The target is a glycosyltransferase family 2 protein from Bacteroides.

Target sequence: MIKISIITVCYNSKAYIEQTIKSVLAQTYENIEYIVIDGGSTDGTIDIINRYRKDITIFISEPDRNMYDAINKGMKWATGDYIAILNSDDFYLDNEVISVIADKLRGLPSYYKGLYGNLQKFTAEGYFMKRKKGIPVGFKTLLCSRKLTFVGHGTLFISQKACDEVGLYDFEQFSAAADYDYVLRLFKTFKFKYVNCDIMGFRVHEASITSSGRILEESYAVLCKNGYKNILFLERVIRYYASWSYFVLVNFRNMRKTNWRHFFNRCNYTIITVF

Starting minibinder sequence: MKIKENPEKDIIELDEGIPIYKADDDDYVEIIDKKTGKKAYVFYVPDEGKFNVFYLDEKTKKLKPGDGGPNAEKILSNEDIRDRILFMLYFPLL

The two are predicted to dock like this:
């Protein structure tokens, strides 16, 4: 029976942490190791966690430098066959998600070291915003996309062996984009299978909607660290075909409703002016 | 339709002078009424082939369903604008 370690990291998450914990504890899958790492919260978060303490396998509360520092602490305690990160304001979409994932992991060819899927985005108040599908991608496509467009970090289930080989999140260099760096390092060495399963709800905070710039700055540093070579033409070609593949896969059901002549003309015009 | 590219942000200038900006991440676009400064945050739902529209409530600082002012429903009913927005969402800067 596959053991899945789920790591929740939190800091002053009173508003959301209970939904996160409940979404894990309500899973019908039995072999879950639930690890909660709190960064020294002072807002009542710890009191909420303590209400569920007997159902949490490991709970640690101490100051941390950022969320990736806390993730690394949780990873060091993890003993499962696979590791997944569920941050303190996110949640699993239903009670069967982990059972479905465990089944897909059991059937996984050995050359895959994990899987990822789809997520849904919600406002802080719980309004549905959009569904974000993944697609099958490799390292070069992720590098050239310059972000995690195709691979949701919270949808990843990563073999313990792959985590041991890749190591830790680089929380010293990155405060915002360490997940992109980590996923790039994973995909550089290992294969991960895309599964068409809606796994978790990602909560979009209003500050992230109204803020700008910081993630872009760190993303360039991540690219440099991971061996990015700026071959502008080749990079644009890769992004062009990846974008078309993604558009077709995600929009297949609606392609018959689209006015293809108008859409094609608009795409060609934009491509010509960009290229 | 004239398209001017900003390396850090996508901007569409339409014949009516309505600016549509792609946010720093790929999830949504902003439609801005330049006269009032009011904004709509527009997310595409591919399974249904439609857009979900949100605004920032200034009193609560929370995103709520609805237009918030720029009449995004009318703007999004235009096939050419809709198709260009889909391109912005699915074809990042090349």

All structures and effects described here are predictions from a structural model, plausible but not checked by experiment.

## Step 1: Y90→H/L93→K

The edits Y90→H/L93→K leave predicted binding about the same. Position 90 is in the binder's second helix and 93 is in the loop after it. The model cannot place the binder reliably with or without these edits, so there are no contacts to compare. The starting sequence remains the working design.

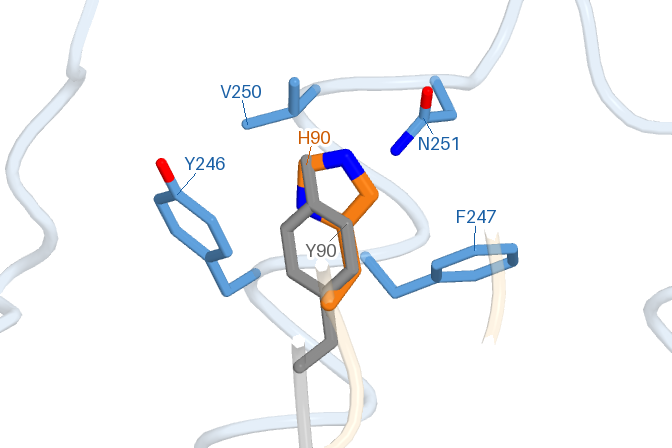
Y90→H near target Y246, F247, V250 and N251, with the old side chain in gray, the new one in orange and target residues in blue. Throughout, dashed lines are the polar contacts of just the one model drawn; the text follows the consensus of the predictions, so the two can differ.

## Step 2: F87→S

F87→S, also in the second helix, is predicted to strengthen binding. The binder now settles into a definite position, with S87 resting against target F263 and its backbone hydrogen bonding to target R266. A small side chain may let the helix approach where a phenyl ring would crowd it. The edit is carried forward.

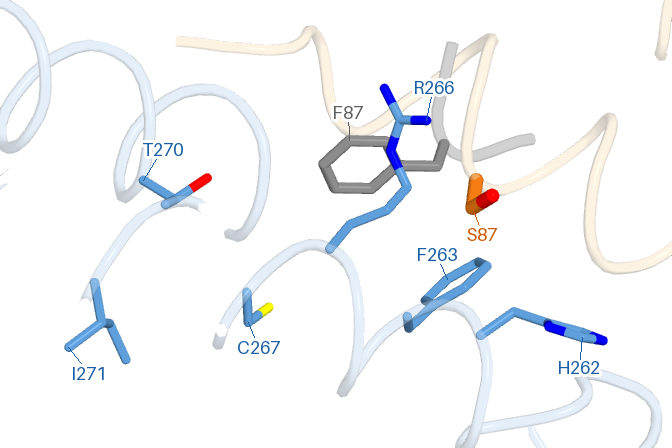
F87→S with target H262, F263, R266 and C267.

## Step 3: D80→Y

With D80→Y, the design is expected to be a stronger binder. The aspartate, in the second helix, forms a salt bridge with target R261 and both touches and hydrogen bonds to target H262. Tyrosine stays against H262, reaches target T270 and I272, and hydrogen bonds to target N265. Some contacts elsewhere disappear, including the salt bridge from binder D27 to target K132. The gain could come from the ring's wider reach or from replacing a charge with a neutral polar group. Y80 joins the working design.

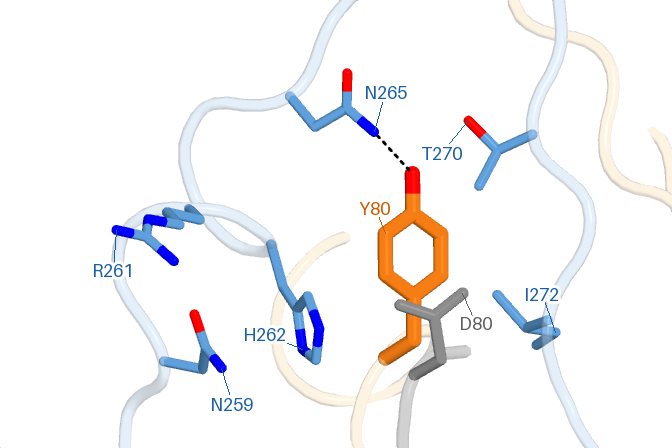
D80→Y with target R261, H262, N265, T270 and I272.

## Step 4: D25→I/L63→S

D25→I/L63→S is predicted to destabilize the complex severely. Beforehand, binder loop residue D25 touches target I215, while L63, in the seventh strand, sits against target T123 and I209 and makes a backbone hydrogen bond to target E206. Afterward, the binder has no dependable placement. Losing leucine's nonpolar bulk is a plausible cause, but the two edits cannot be separated. Neither is kept.

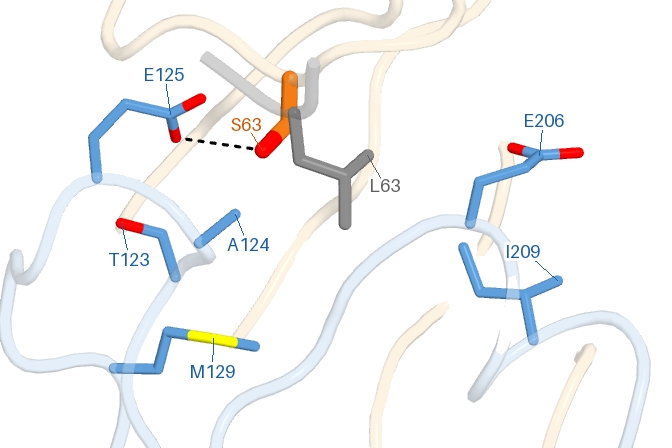
L63→S with target T123, E206 and I209.

## Step 5: D25→E

The calculation disfavors D25→E. Either acid touches target I215, so the local contacts do not explain the result. Elsewhere, binder K64 loses its salt bridge with target E125, suggesting that even one extra methylene can be felt across the interface. D25 stays.

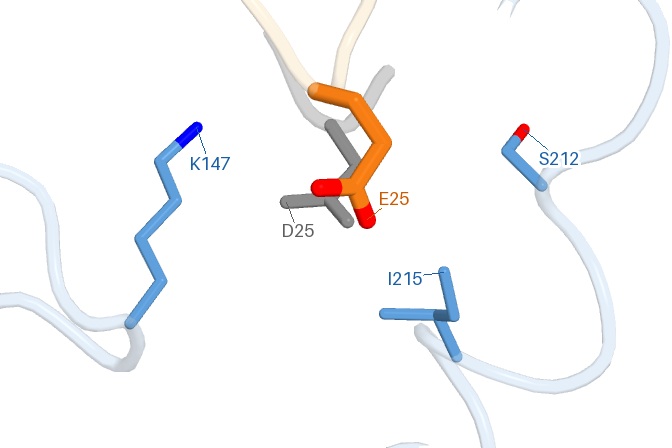
D25→E with target K147, S212 and I215.

## Step 6: P46→E/D47→E

The design carrying P46→E/D47→E is predicted to bind more tightly. In this binder loop, E46 preserves proline's contact with target V250 and its backbone hydrogen bond to target N254, and adds a salt bridge to target K130. D47 pairs with target R131 and K133, whereas E47 pairs with R131 alone but also lies against it. Binder D26 and D27 gain contacts too. Longer acidic side chains seem to suit this basic stretch of the target, though the share due to each is unknown. Both are carried forward.

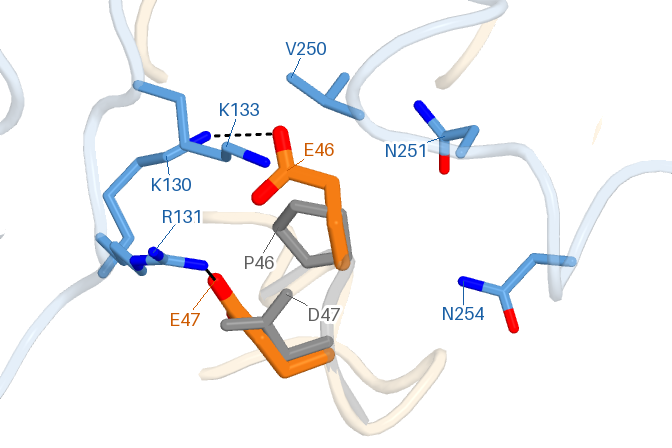
P46→E/D47→E with target K130, R131, K133, V250 and N254.

## Step 7: E47→Q/D83→R

E47→Q/D83→R is predicted to weaken binding greatly. Glutamine still touches target R131 but has no charge for the salt bridge. In the second helix, D83 lies against target T258 and H262 and accepts a hydrogen bond from the backbone of target N259. Arginine's side chain cannot act as that acceptor, and it only grazes target C267. The binder shifts, and its Y80 and R84 lose hydrogen bonds. Either edit could be responsible, and both are dropped.

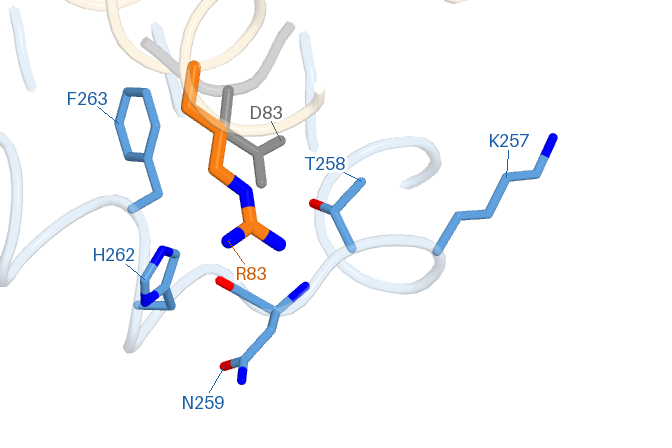
D83→R with target T258, N259, H262 and F263.

## Step 8: L86→F/Y90→R

L86→F/Y90→R is strongly disfavored by the calculation. In the working design's second helix, L86 leans on target F263. Y90 nestles against target Y246, F247 and V250, with hydrogen bonds to target S243 and N251. After the edits the binder moves, leaving F86 against target R256 and R90 just brushing target M255. A charge probably fits poorly on this largely nonpolar patch, although the bulkier residue at 86 may also contribute. The working design is unchanged.

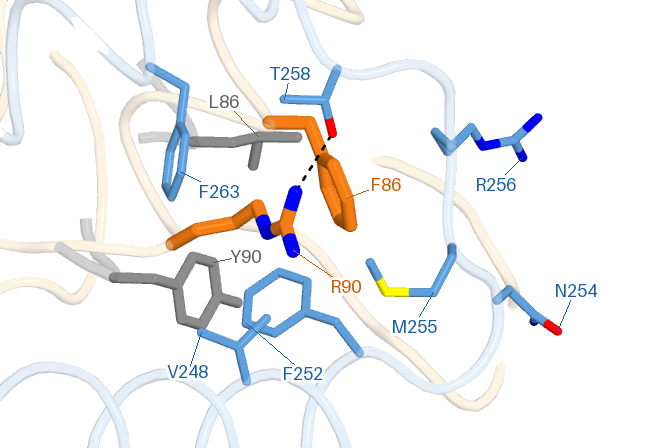
L86→F/Y90→R with target M255, R256 and F263.

## Step 9: E46→P/S87→F

Restoring two starting residues with E46→P/S87→F gives what is expected to be a much weaker binder. Proline forfeits the salt bridge to target K130. Phenylalanine touches target F263 and C267 but lacks the hydroxyl with which S87 now hydrogen bonds to the F263 backbone. Binder Y44, Y80 and D83 also lose hydrogen bonds. The result agrees with steps 2 and 6 without showing which reversal costs more. E46 and S87 stay.

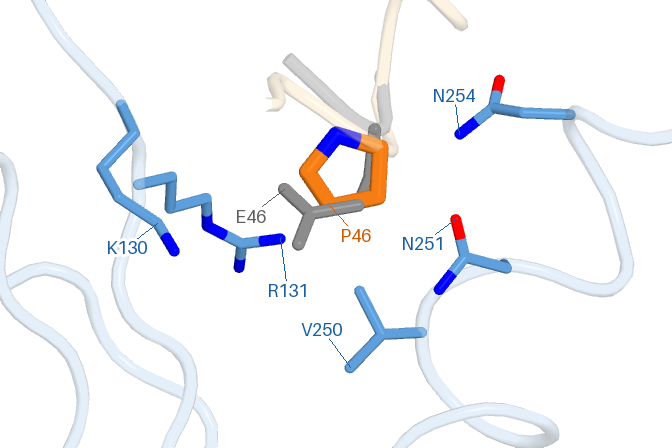
E46→P with target K130, V250 and N254.

## Step 10: P19→E/L93→Q

P19→E/L93→Q is predicted to stabilize the complex. Position 19, in the binder's third strand, makes no lasting contact with the target as either residue. In the terminal loop, L93 skims target R239 and R266, and Q93 skims only R239. Binder D26 also loses its contacts with target K147 and T149. These changes do not account for the gain, but both edits enter the working design.

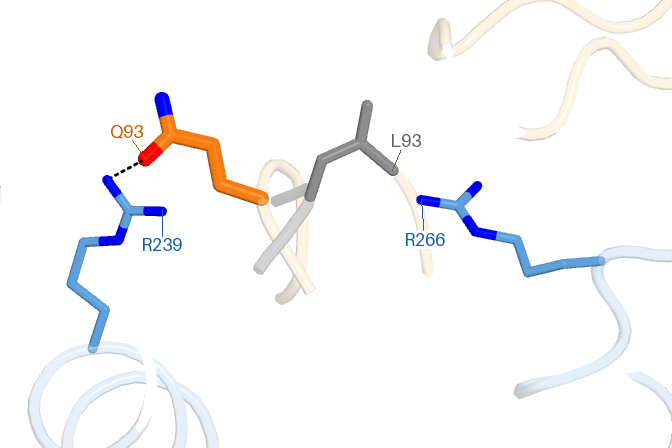
L93→Q with target R239 and R266.

## Step 11: D27→L/F43→I

With D27→L/F43→I, the design is predicted to bind more weakly. Binder loop residue D27 forms salt bridges with target K121 and K132. Leucine gives these up while touching target K121, M129, K130 and V204. In the fifth strand, I43 meets target M129 and K130 just as F43 does, but binder V45 loses contact with target F128. The added packing may not repay the lost charge pairing, though the edit at 43 could matter too. Both are discarded.

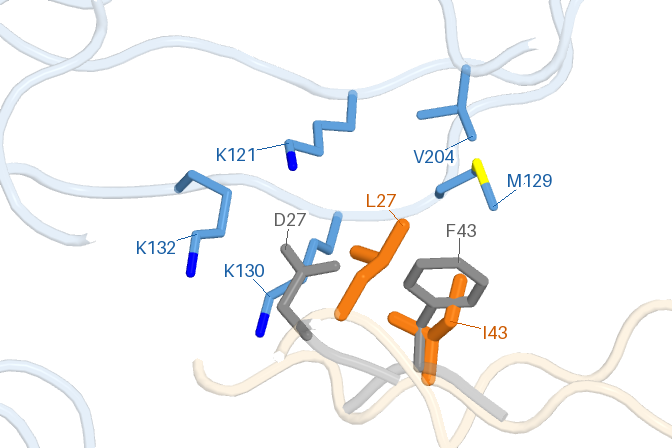
D27→L/F43→I with target K121, M129, K130, K132 and V204.

## Step 12: F91→R/L94→Y

The calculation heavily disfavors F91→R/L94→Y. Just past the second helix, binder F91 sits in a mostly aromatic pocket formed by target Y240, S243, W244, F247, F263 and F264. Arginine instead ends up beside target R266, another positive charge. Binder position 94 trades target Y240 for V274, and the whole binder is displaced, breaking the salt bridge from its D10 to R266. Emptying the pocket is a likely cause, though that edit is not tested alone. Neither is adopted.

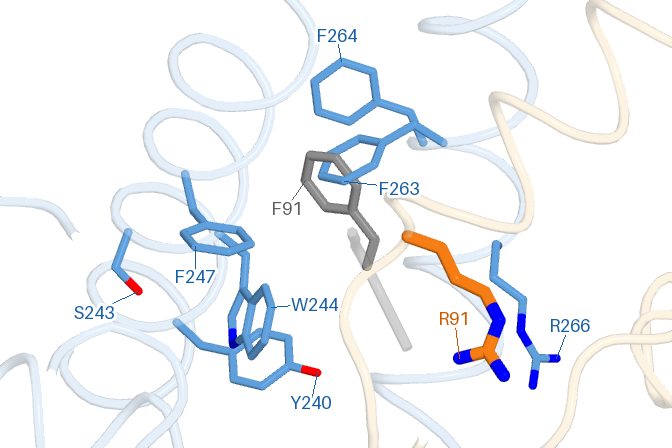
F91→R with target Y240, W244, F247, F263, F264 and R266.

## Step 13: E47→V

E47→V alone is predicted to weaken binding sharply. Glutamate lies along target R131 and pairs with its charge, while the short, neutral valine hardly reaches it. The backbone hydrogen bond from binder Y44 to target K130 also goes, and new contacts elsewhere do not compensate. This single edit shows that position 47 matters in the model, probably through its negative charge, which fits step 7 as well. E47 is retained.

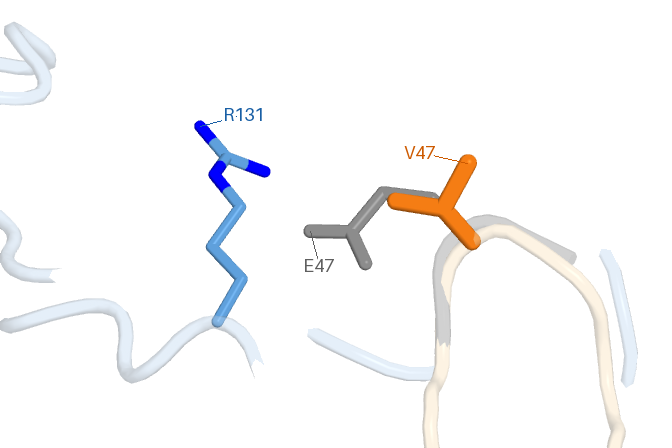
E47→V with target R131.

## Step 14: K64→R

K64→R makes no appreciable difference to predicted binding. From the binder's seventh strand, both lysine and arginine form a salt bridge with target E125, so the site appears to accept either shape of positive charge. The working design keeps K64.

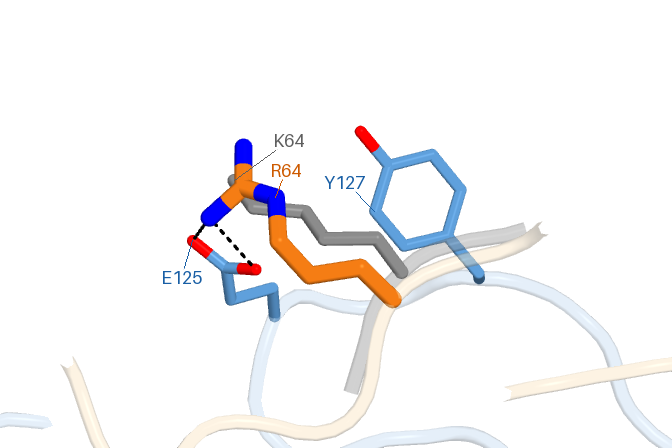
K64→R with target E125 and Y127.

## Step 15: Y80→S

After Y80→S, the design is expected to bind about as well as before. Serine replaces tyrosine's contacts with target H262, I272 and N265 with a hydrogen bond to H262. Binder R84 loses hydrogen bonds to the target backbone, while binder L94 picks up target R236. This refines step 3: the ring appears dispensable here, and the earlier gain may owe more to exchanging aspartate for a neutral hydrogen-bonding residue. Y80 remains.

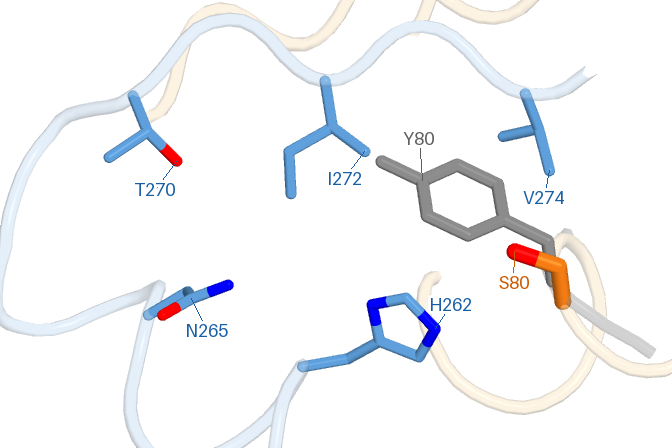
Y80→S with target H262, N265 and I272.

## Step 16: F54→R

F54→R is predicted to destabilize the complex substantially. The phenylalanine, in the binder's sixth strand, rests on target T123 and M129. Arginine instead forms a salt bridge with target E125, and the binder repositions, its F43 and Y44 losing their hold on target K130. The new ion pair seems a poor exchange for nonpolar packing that helps seat the strands. F54 is kept.

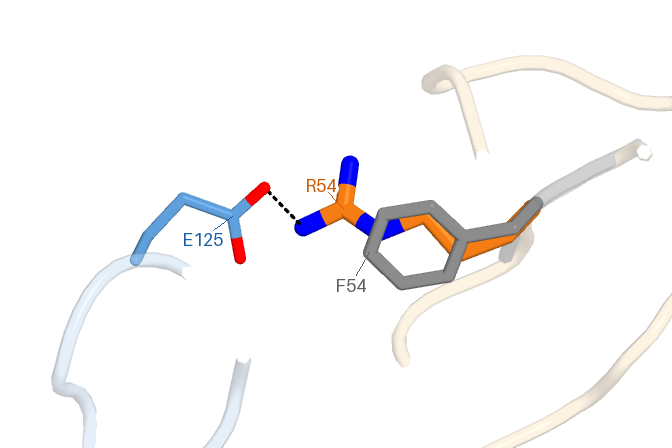
F54→R with target E125, the old binder overlaid on the new pose.

## Step 17: K62→Y/L94→W

The calculation is essentially indifferent to K62→Y/L94→W. In the seventh strand, tyrosine maintains lysine's contact with target E125 and adds target A124. At the binder's C terminus, tryptophan lies against target R236 and R239, whereas leucine touches target Y240. The larger rings bring no evident net benefit, and the working design stands.

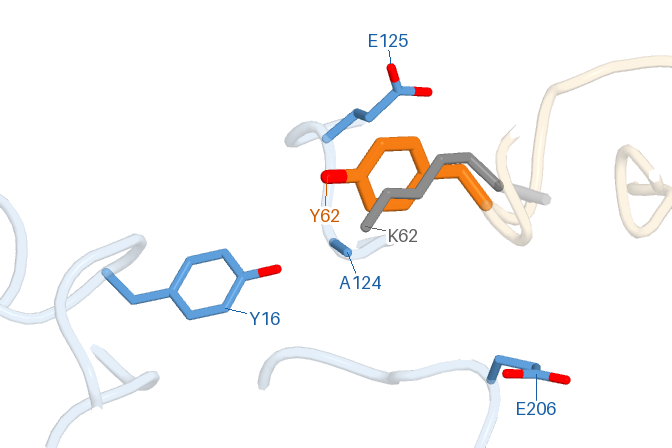
K62→Y with target Y16, A124, E125 and E206.

## The resulting design and the target's preferences

The best design overall is the one reached in step 10. It carries P19→E/P46→E/D47→E/D80→Y/F87→S/L93→Q, has a confidently modelled interface, and is expected to be a far stronger binder than the starting sequence.

Final sequence: MKIKENPEKDIIELDEGIEIYKADDDDYVEIIDKKTGKKAYVFYVEEEGKFNVFYLDEKTKKLKPGDGGPNAEKILSNEYIRDRILSMLYFPQL

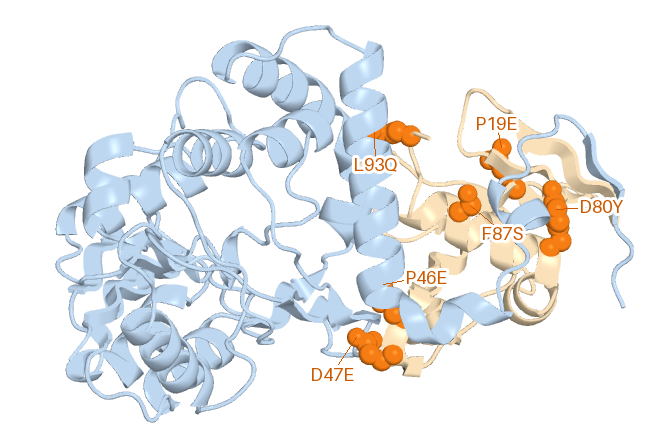
The whole final complex, with the target in pale blue, the binder in pale orange and side chains that differ from the start as orange spheres.

The predictions favor a binder that engages two regions of this target. Along the second helix and just beyond it, they favor aromatic residues at binder positions 90 and 91 against the nonpolar surface around target F247, with leucine at 86 and a small serine at 87 beside target F263. Aspartate at 83 hydrogen bonds to the target backbone, and a neutral polar residue, large or small, serves at 80. Every variant placing arginine at 83, 90 or 91 is strongly disfavored, although each includes a second edit.

Across the binder's strands and loops, the predictions favor acids at 27, 46 and 47 facing target K121, K130, R131 and K132, and nonpolar side chains at 54 and 63 against target T123, M129 and I209. The evidence is clearest for binder E47 and F54, each tested alone. Binder position 25 does better with aspartate than glutamate, and 64 accepts lysine or arginine opposite target E125. By these calculations, the changes to avoid are neutralizing the acids that face the basic patch, putting bulk at 87, and replacing the aromatic anchors at 54, 90 and 91 with positive charges.